Scientist: The target is 2-iminobutanoate/2-iminopropanoate deaminase from Thermodesulfobacteriota: MAIATIHTDKAPAAVGPYSQAVQSGNMIFVSGQLGLIPEKGALAPGFKEQTRQALQNMQAILEAGNSSLSQVLSVDVFVTDMSRFADLNAIYEEFFSDHAPARAAIEVKGLPLGGLVEFKCIALVD

The starting binder is an antibody Fv: VH: QVQLQESGAGLVKPSETLSLTCGVAGGSISGHTLSWIRQPPGKGLEWIGEIANLRYTDYNPSLKSRVTISVDTSKSQFSLKLSSVTAADTAVYYCARDKAELGLGGTPVYWGQGTLVTVSS VL: DIQMTQSPSILSASVGDRVTITCRASQSVDGSVAWYQQKPGKAPTLVIYDDYKLHSGVPSRFSGTESGTEFTLTISSLQPDDFATYYCQQISSDTSTFGQGTKLEIK

Predicted complex (target, then binder):
């Protein structure tokens, strides 16, 4: 079963030994997305903007792999401050209003580049 | 530890270009948002603009046609040019940088001492 | 463009008082709001970032809140060192705007 890599300029470039996503069979695995603004390569200027930007980055990568948010099976959520989780959920619900994938959320000591939130997902293709 | 210092001419004639440089010591400018803020004497703060990741600029819409912010990585410096100045541009000018540990782009944390620039004949 | 309307412009208070300074955004802020303290002849210093988080080294008597488009800075028990001018700042991905400032004076 072949492994295809996915790339789009509509999400932050991979800056290490990973791909934005990989696909095998009918499944796509999207790397963890920080709230980086693709054209700037800089973190968005607040927790809410980083949450929205990270979800937008994940959506862009899914779309480049011929998938969509409605085909997401599982989301991992990483935050550095769980007290902001209600703010996260309010924004997350805009992206996952009628389709709610399986989800884990954990508080971590830190994220790359000092990010405040990160999302990782697994989705179906077609 | 991170220290910023403004330098440049303190007196500029009307219609000329205000030019300031900010030196950054004890830290990098790469991977940061670098900003200019001004304060007319006795008045409030006004955001002039910023440059992110050495290349992406955003400017205050009211100043945008007259402002250029640039970097010189070899000197660890960034600069402000404001063209066609009038007396209304008389202010204390501050440079600033964000702090990566906050996890936010664009929040000014490290500030220079400020330098007064007077626009006068 | 987001305007930040800060109130009051001048606030007179005594040591030990609880004070609240308010900034109202003209529209929803989907970035962050920061608060700065400025003493005469000095650069501003960061007090609160990302709406409510206390910057390191800032006393715990300072706090920030957010409710819709309204942002507050509260000092629970004023100390002599707290008499200064305070500014809010809205920070978005493409613009930033300061409030006009609140001068906190000794009564």
């Amino acid at each position: 079963m072949a492994i295809a890599t996915i790339h789009t300029d509509k999400a932050p470039a991979a800056v290490g030994p990973y791909s934005q996503a990989v696909q095998s069979g009918n499944m796509i695995f999207v790397s963890g997305q920080l709230g980086l603004i693709p054209e700037k390569g800089a973190l968005a200027p607040g927790f809410k903007e980083q949450t929205r930007q990270a979800l937008q980055n994940m959506q862009a990568i899914l779309e480049a792999g011929n998938s969509s948010l409605s085909q997401v099976l599982s989301v991992d959520v990483f935050v550095t401050d769980m007290s902001r989780f209600a703010d996260l959920n309010a924004i997350y619900e805009e992206f996952f209003s009628d389709h709610a994938p399986a989800r884990a959320a954990i508080e971590v000591k830190g994220l790359p580049l000092g990010g405040l939130v990160e999302f990782k997902c697994i989705a179906l293709v077609d | 530890q991170v220290q910023l210092q403004e330098s440049g001419a303190g007196l500029v004639k009307p219609s000329e270009t205000l030019s300031l440089t900010c030196g950054v010591a004890g830290g990098s400018i790469s991977g940061h948002t670098l900003s200019w803020i001004r304060q007319p004497p006795g008045k409030g703060l006004e955001w002039i603009g910023e440059i992110a990741n050495l290349r992406y600029t955003d400017y205050n819409p009211s100043l945008k046609s007259r402002v250029t912010i640039s970097v010189d990585t070899s000197k660890s410096q960034f600069s402000l040019k404001l063209s066609s100045v009038t007396a209304a541009d008389t202010a204390v000018y501050y440079c600033a940088r964000d702090k990566a540990e906050l996890g936010l782009g664009g929040t000014p944390v490290y500030w220079g001492q400020g330098t007064l620039v007077t626009v006068s004949s | 463009d987001i305007q930040m309307t800060q109130s009051p412009s001048i606030l007179s208070a005594s040591v030990g008082d609880r004070v609240t300074i308010t900034c109202r955004a003209s529209q929803s802020v989907d970035g962050s709001v920061a608060w700065y303290q400025q003493k005469p002849g000095k650069a501003p210093t960061l007090v609160i970032y990302d709406d409510y988080k206390l910057h390191s080294g800032v006393p715990s008597r300072f706090s920030g809140t957010e409710s819709g488009t309204e942002f507050t800075l509260t000092i629970s028990s004023l100390q002599p060192d707290d008499f200064a001018t305070y500014y809010c700042q809205q920070i978005s991905s493409d613009t930033s705007t300061f409030g006009q400032g609140t001068k906190l004076e000794i009564k």

Where do they meet?

Colleague: Mainly along the target's loops and short helical stretches from E39 to R52, and at its D81 and R84. Heavy-chain CDR-H2 gathers around target K40, both chains touch target P45, and the light chain supplies several salt bridges. Numbering runs sequentially along each chain. All structures and binding effects here are computed predictions, with no experimental measurements behind them.

Scientist: What does light-chain S32I, in CDR-L1, do?

Colleague: It is inferior to the starting design by the score. Serine hydrogen-bonds to the backbone of target P45, whereas isoleucine can only rest against target G46. Heavy-chain N53 also loses its bond to the target G41 backbone. The nonpolar contact apparently cannot repay those losses, so serine stays.

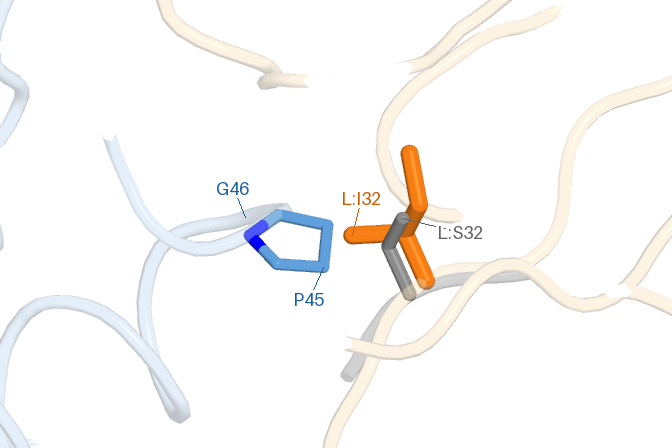
Light-chain S32I near target P45 and G46, with the old side chain gray, the new one orange and target residues blue. In every panel, a dashed line is a polar contact in that particular model; only those that persist from model to model count as bonds in the text.

Scientist: And light-chain S93F, in CDR-L3?

Colleague: The score is about level, so the change is not kept. Phenylalanine reaches target I37, and its backbone still bonds to target K40. Elsewhere, light-chain D50 meets target G46, while light-chain D30 approaches the similarly charged target E49. The gains and the repulsion may cancel.

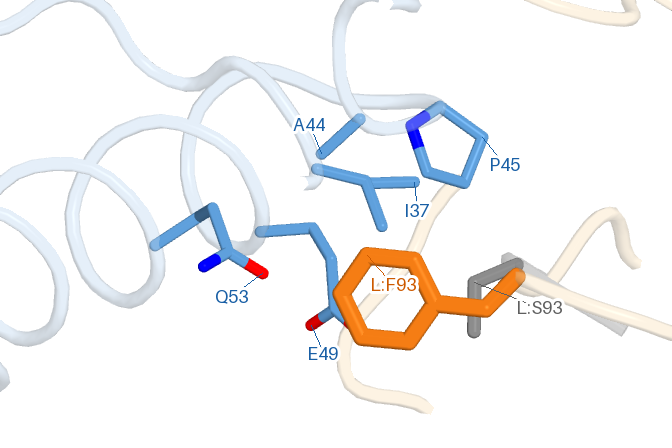
Light-chain S93F with target I37, A44, P45, E49 and Q53.

Scientist: What about a small residue there, light-chain S93A?

Colleague: That is predicted to be harmless, with no real gain. The bond to target K40 survives again because it uses the binder's backbone, which may explain the tolerance. Light-chain D50, D51 and Y52 pick up contacts with target G46, K48 and D87, respectively, but the starting design remains the running best.

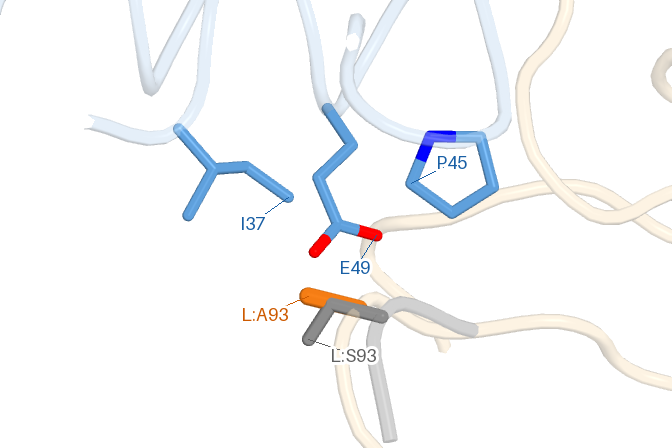
Light-chain S93A with target I37, P45 and E49.

Scientist: How does the neighbouring change, light-chain S92W, fare?

Colleague: It is far inferior by the score and is dropped. Serine only grazes target P45 and E49. The tryptophan variant cannot be placed reliably on the target, so there are no new contacts to interpret. A lack of room for the large ring is one possibility.

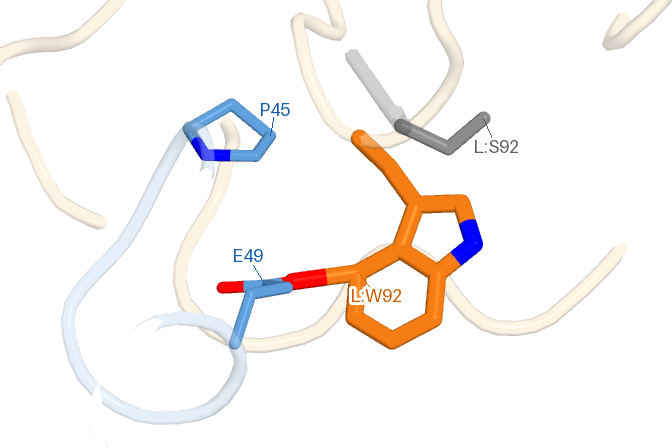
Light-chain S92W beside target P45 and E49.

Scientist: What happens with light-chain D50Q, in CDR-L2?

Colleague: This variant is far superior by the score and becomes the running best. Aspartate bonds to the target F47 backbone and forms a salt bridge with target R84. Glutamine bonds to the target P45 backbone instead, and light-chain D30 settles against target K48.

Unlike a charged aspartate, glutamine can donate a hydrogen bond to a backbone carbonyl, which may suit this loop. Still, the contacts don't fully explain so large a gain. Heavy-chain G103 loses its bond to target Q50, and light-chain D30 and K53 lose their salt bridges to target R52 and D81.

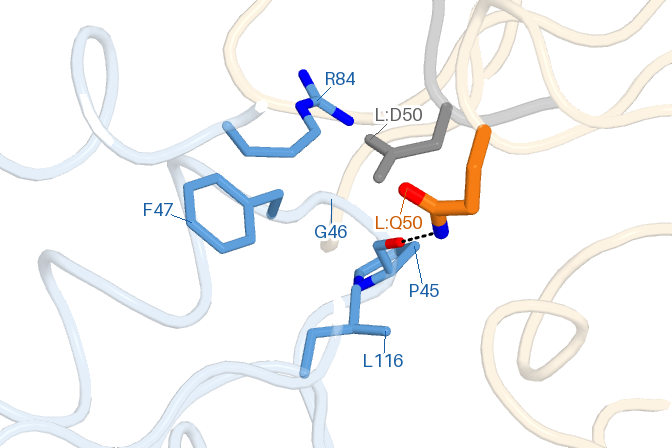
Light-chain D50Q with target P45, G46, F47, R84 and L116.

Scientist: On that background, what does heavy-chain N53E do in CDR-H2?

Colleague: It is predicted to be neutral, and asparagine stays. A hydrogen bond to the target K40 backbone gives way to contact between glutamate and target A42, apparently an even trade.

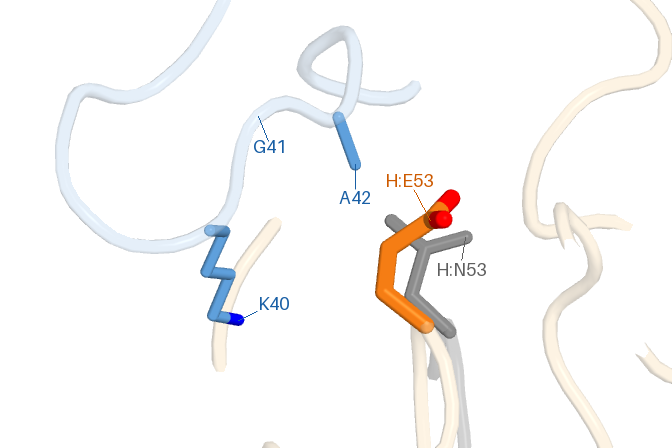
Heavy-chain N53E with target K40, G41 and A42.

Scientist: And light-chain G31I, in CDR-L1?

Colleague: The prediction is that it is very harmful, so glycine remains. Glycine lies just within reach of target G46 and E49, and isoleucine leaves the binding arrangement uncertain. A branched side chain might crowd the site or disfavor a loop shape that glycine allows.

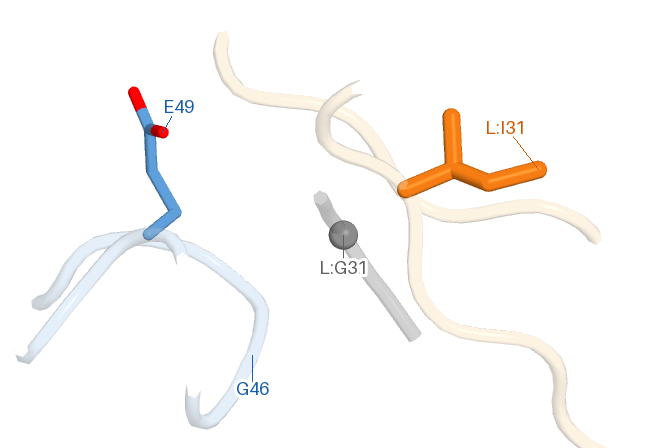
Light-chain G31I beside target G46 and E49.

Scientist: What comes of heavy-chain Y56H, in CDR-H2?

Colleague: It is predicted to be helpful and joins the running best. Tyrosine lies against target E39 and K40 and bonds to the E39 backbone. Histidine keeps only the K40 contact, but heavy-chain R55 gains a bond to that lysine's backbone, and light-chain K53 regains its salt bridge with target D81. The smaller ring may let other residues seat better.

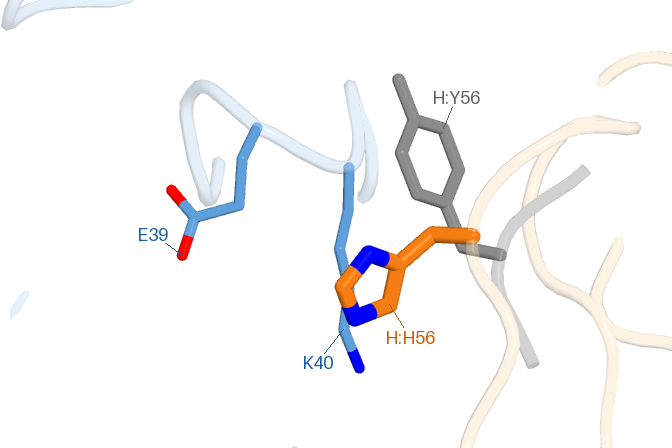
Heavy-chain Y56H with target E39 and K40.

Scientist: How about light-chain S92Y, in CDR-L3?

Colleague: By the score it is far inferior to the running best, so it is set aside. Serine's faint contact with target P45 and E49 is replaced by no dependable arrangement. As with tryptophan, bulk is a plausible cause, and tyrosine's hydroxyl does not rescue it.

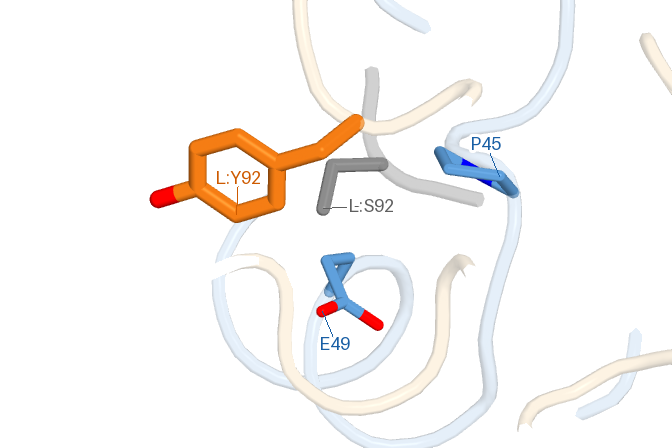
Light-chain S92Y beside target P45 and E49.

Scientist: What does heavy-chain G105A do in CDR-H3?

Colleague: It is superior by the score and is carried forward. Glycine merely brushes target P45, while alanine rests against target L43. Its methyl group probably fills a small nonpolar space, and it may also steady the loop.

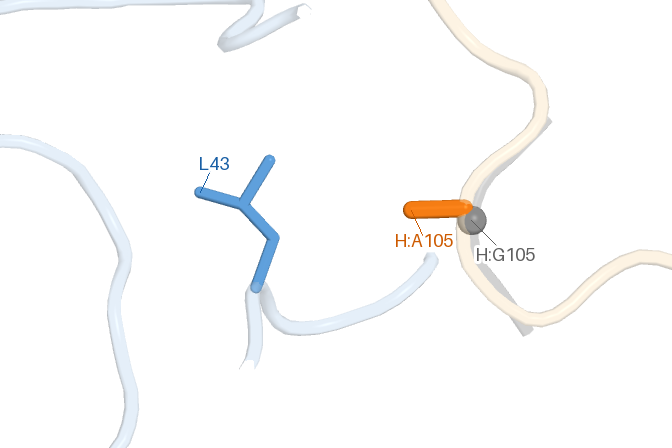
Heavy-chain G105A beside target L43.

Scientist: And light-chain Y52R, in CDR-L2?

Colleague: The score hardly moves, so tyrosine stays. In the running best, it hydrogen-bonds to target D81 and S83 and lies against target R84. Arginine keeps the S83 bond and forms a salt bridge with D81, but also brings positive charge close to R84. Attraction and repulsion seem to balance on this mixed patch.

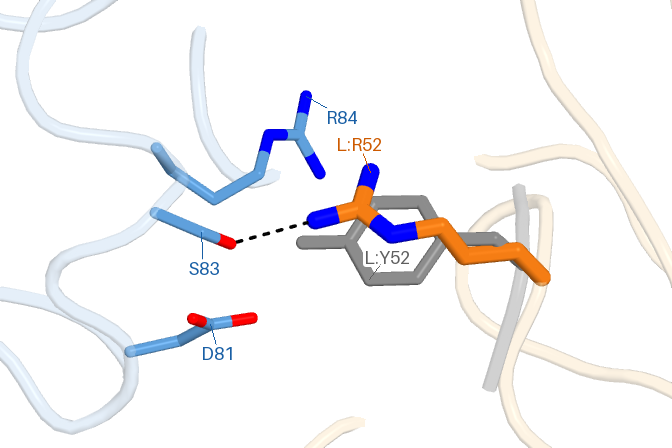
Light-chain Y52R with target D81, S83 and R84.

Scientist: Where does light-chain S92H, in CDR-L3, come out?

Colleague: It is predicted to be strongly harmful and is not kept. Histidine presses against target E49, which serine scarcely reaches. Light-chain D30 also gains contact with E49 and a salt bridge with target R52, but heavy-chain L102 loses its contacts with target T80 and L116. Accommodating a ring here may shift the whole Fv, which would fit the tryptophan and tyrosine results too.

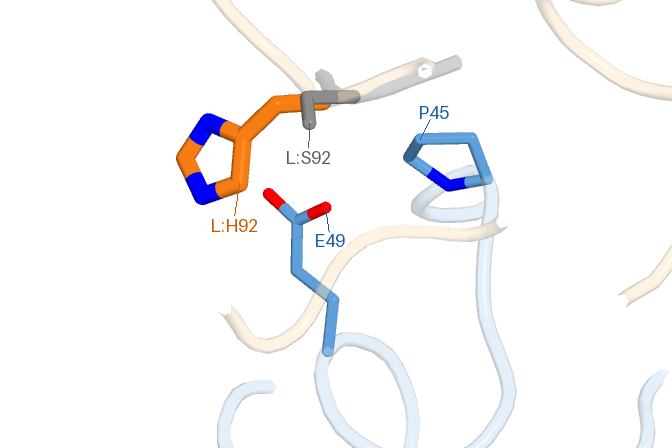
Light-chain S92H beside target P45 and E49.

Scientist: What about light-chain D30Y, in CDR-L1?

Colleague: That variant is inferior by the score, leaving the running best unchanged. Both residues touch target K48 and share a backbone-to-backbone bond with target E49, so the differences lie elsewhere. Light-chain S32 gains a bond to the target P45 backbone, but heavy-chain A105 leaves target L43, and light-chain E66 nears the negative target D87. Those last two effects may outweigh the new bond.

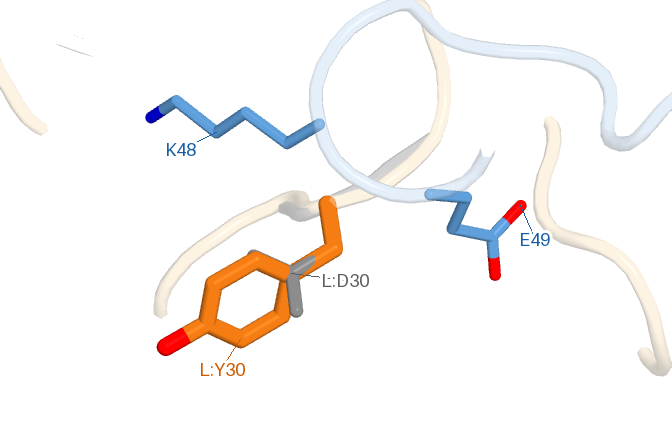
Light-chain D30Y with target K48 and E49.

Scientist: And light-chain D30E?

Colleague: It is predicted to be harmless but no better, so aspartate stays. Glutamate preserves the contacts with target K48 and E49 and adds a salt bridge to target R52, while light-chain S32 meets target P45. Against that, light-chain Y52 loses its bond to target S83, and light-chain E66 again approaches target D87. The position seems to suit an acid better than a bulky ring.

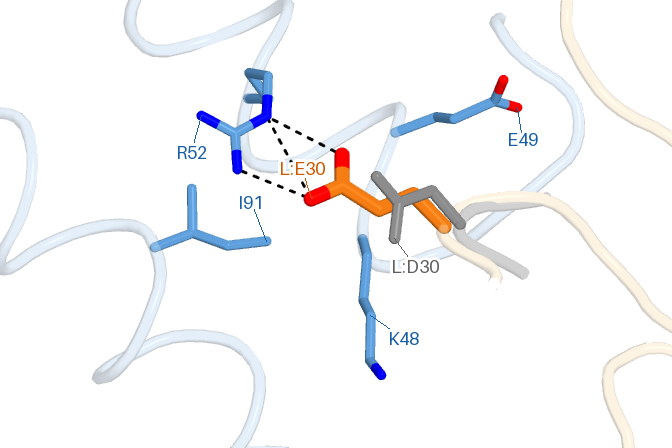
Light-chain D30E with target K48, E49, R52 and I91.

Scientist: Which design is best overall?

Colleague: The one combining light-chain D50Q, heavy-chain Y56H and heavy-chain G105A. It is far superior to the start by the score, and its interface is predicted with confidence.

Its sequence is: VH: QVQLQESGAGLVKPSETLSLTCGVAGGSISGHTLSWIRQPPGKGLEWIGEIANLRHTDYNPSLKSRVTISVDTSKSQFSLKLSSVTAADTAVYYCARDKAELGLAGTPVYWGQGTLVTVSS VL: DIQMTQSPSILSASVGDRVTITCRASQSVDGSVAWYQQKPGKAPTLVIYQDYKLHSGVPSRFSGTESGTEFTLTISSLQPDDFATYYCQQISSDTSTFGQGTKLEIK

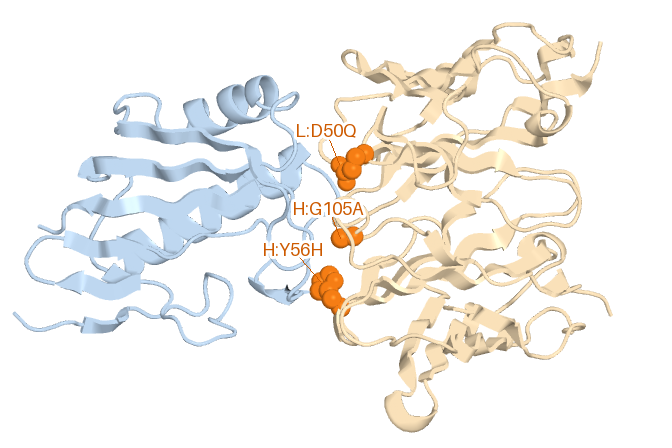
The whole final complex, with the target pale blue, the binder pale orange and side chains that differ from the start as orange spheres.

Scientist: So what does this target want from a binder?

Colleague: The predictions favor a close fit around the target's K40 to P45 stretch. That means a neutral hydrogen-bond donor, glutamine, at light-chain 50, histidine over tyrosine at heavy-chain 56, and a small nonpolar alanine at heavy-chain 105 against target L43.

In the modelled interface, heavy-chain N53 and R55 bond to the target K40 backbone while heavy-chain D58 pairs with its charge. Hydrophobic light-chain I91 covers target P45, and heavy-chain L102 covers target T80 and L116. Light-chain D51, Y52 and K53 match the target's D81, S83 and R84 patch with complementary charges and a polar ring.

Light-chain 93 and 52 and heavy-chain 53 tolerate the alternatives tried. Elsewhere in the light chain, the predictions favor an acid at 30, glycine at 31 and serine at 32 and 92. They argue against tyrosine at 30, isoleucine at 31 or 32, and rings at 92: a residue that makes little contact may still have no room to grow.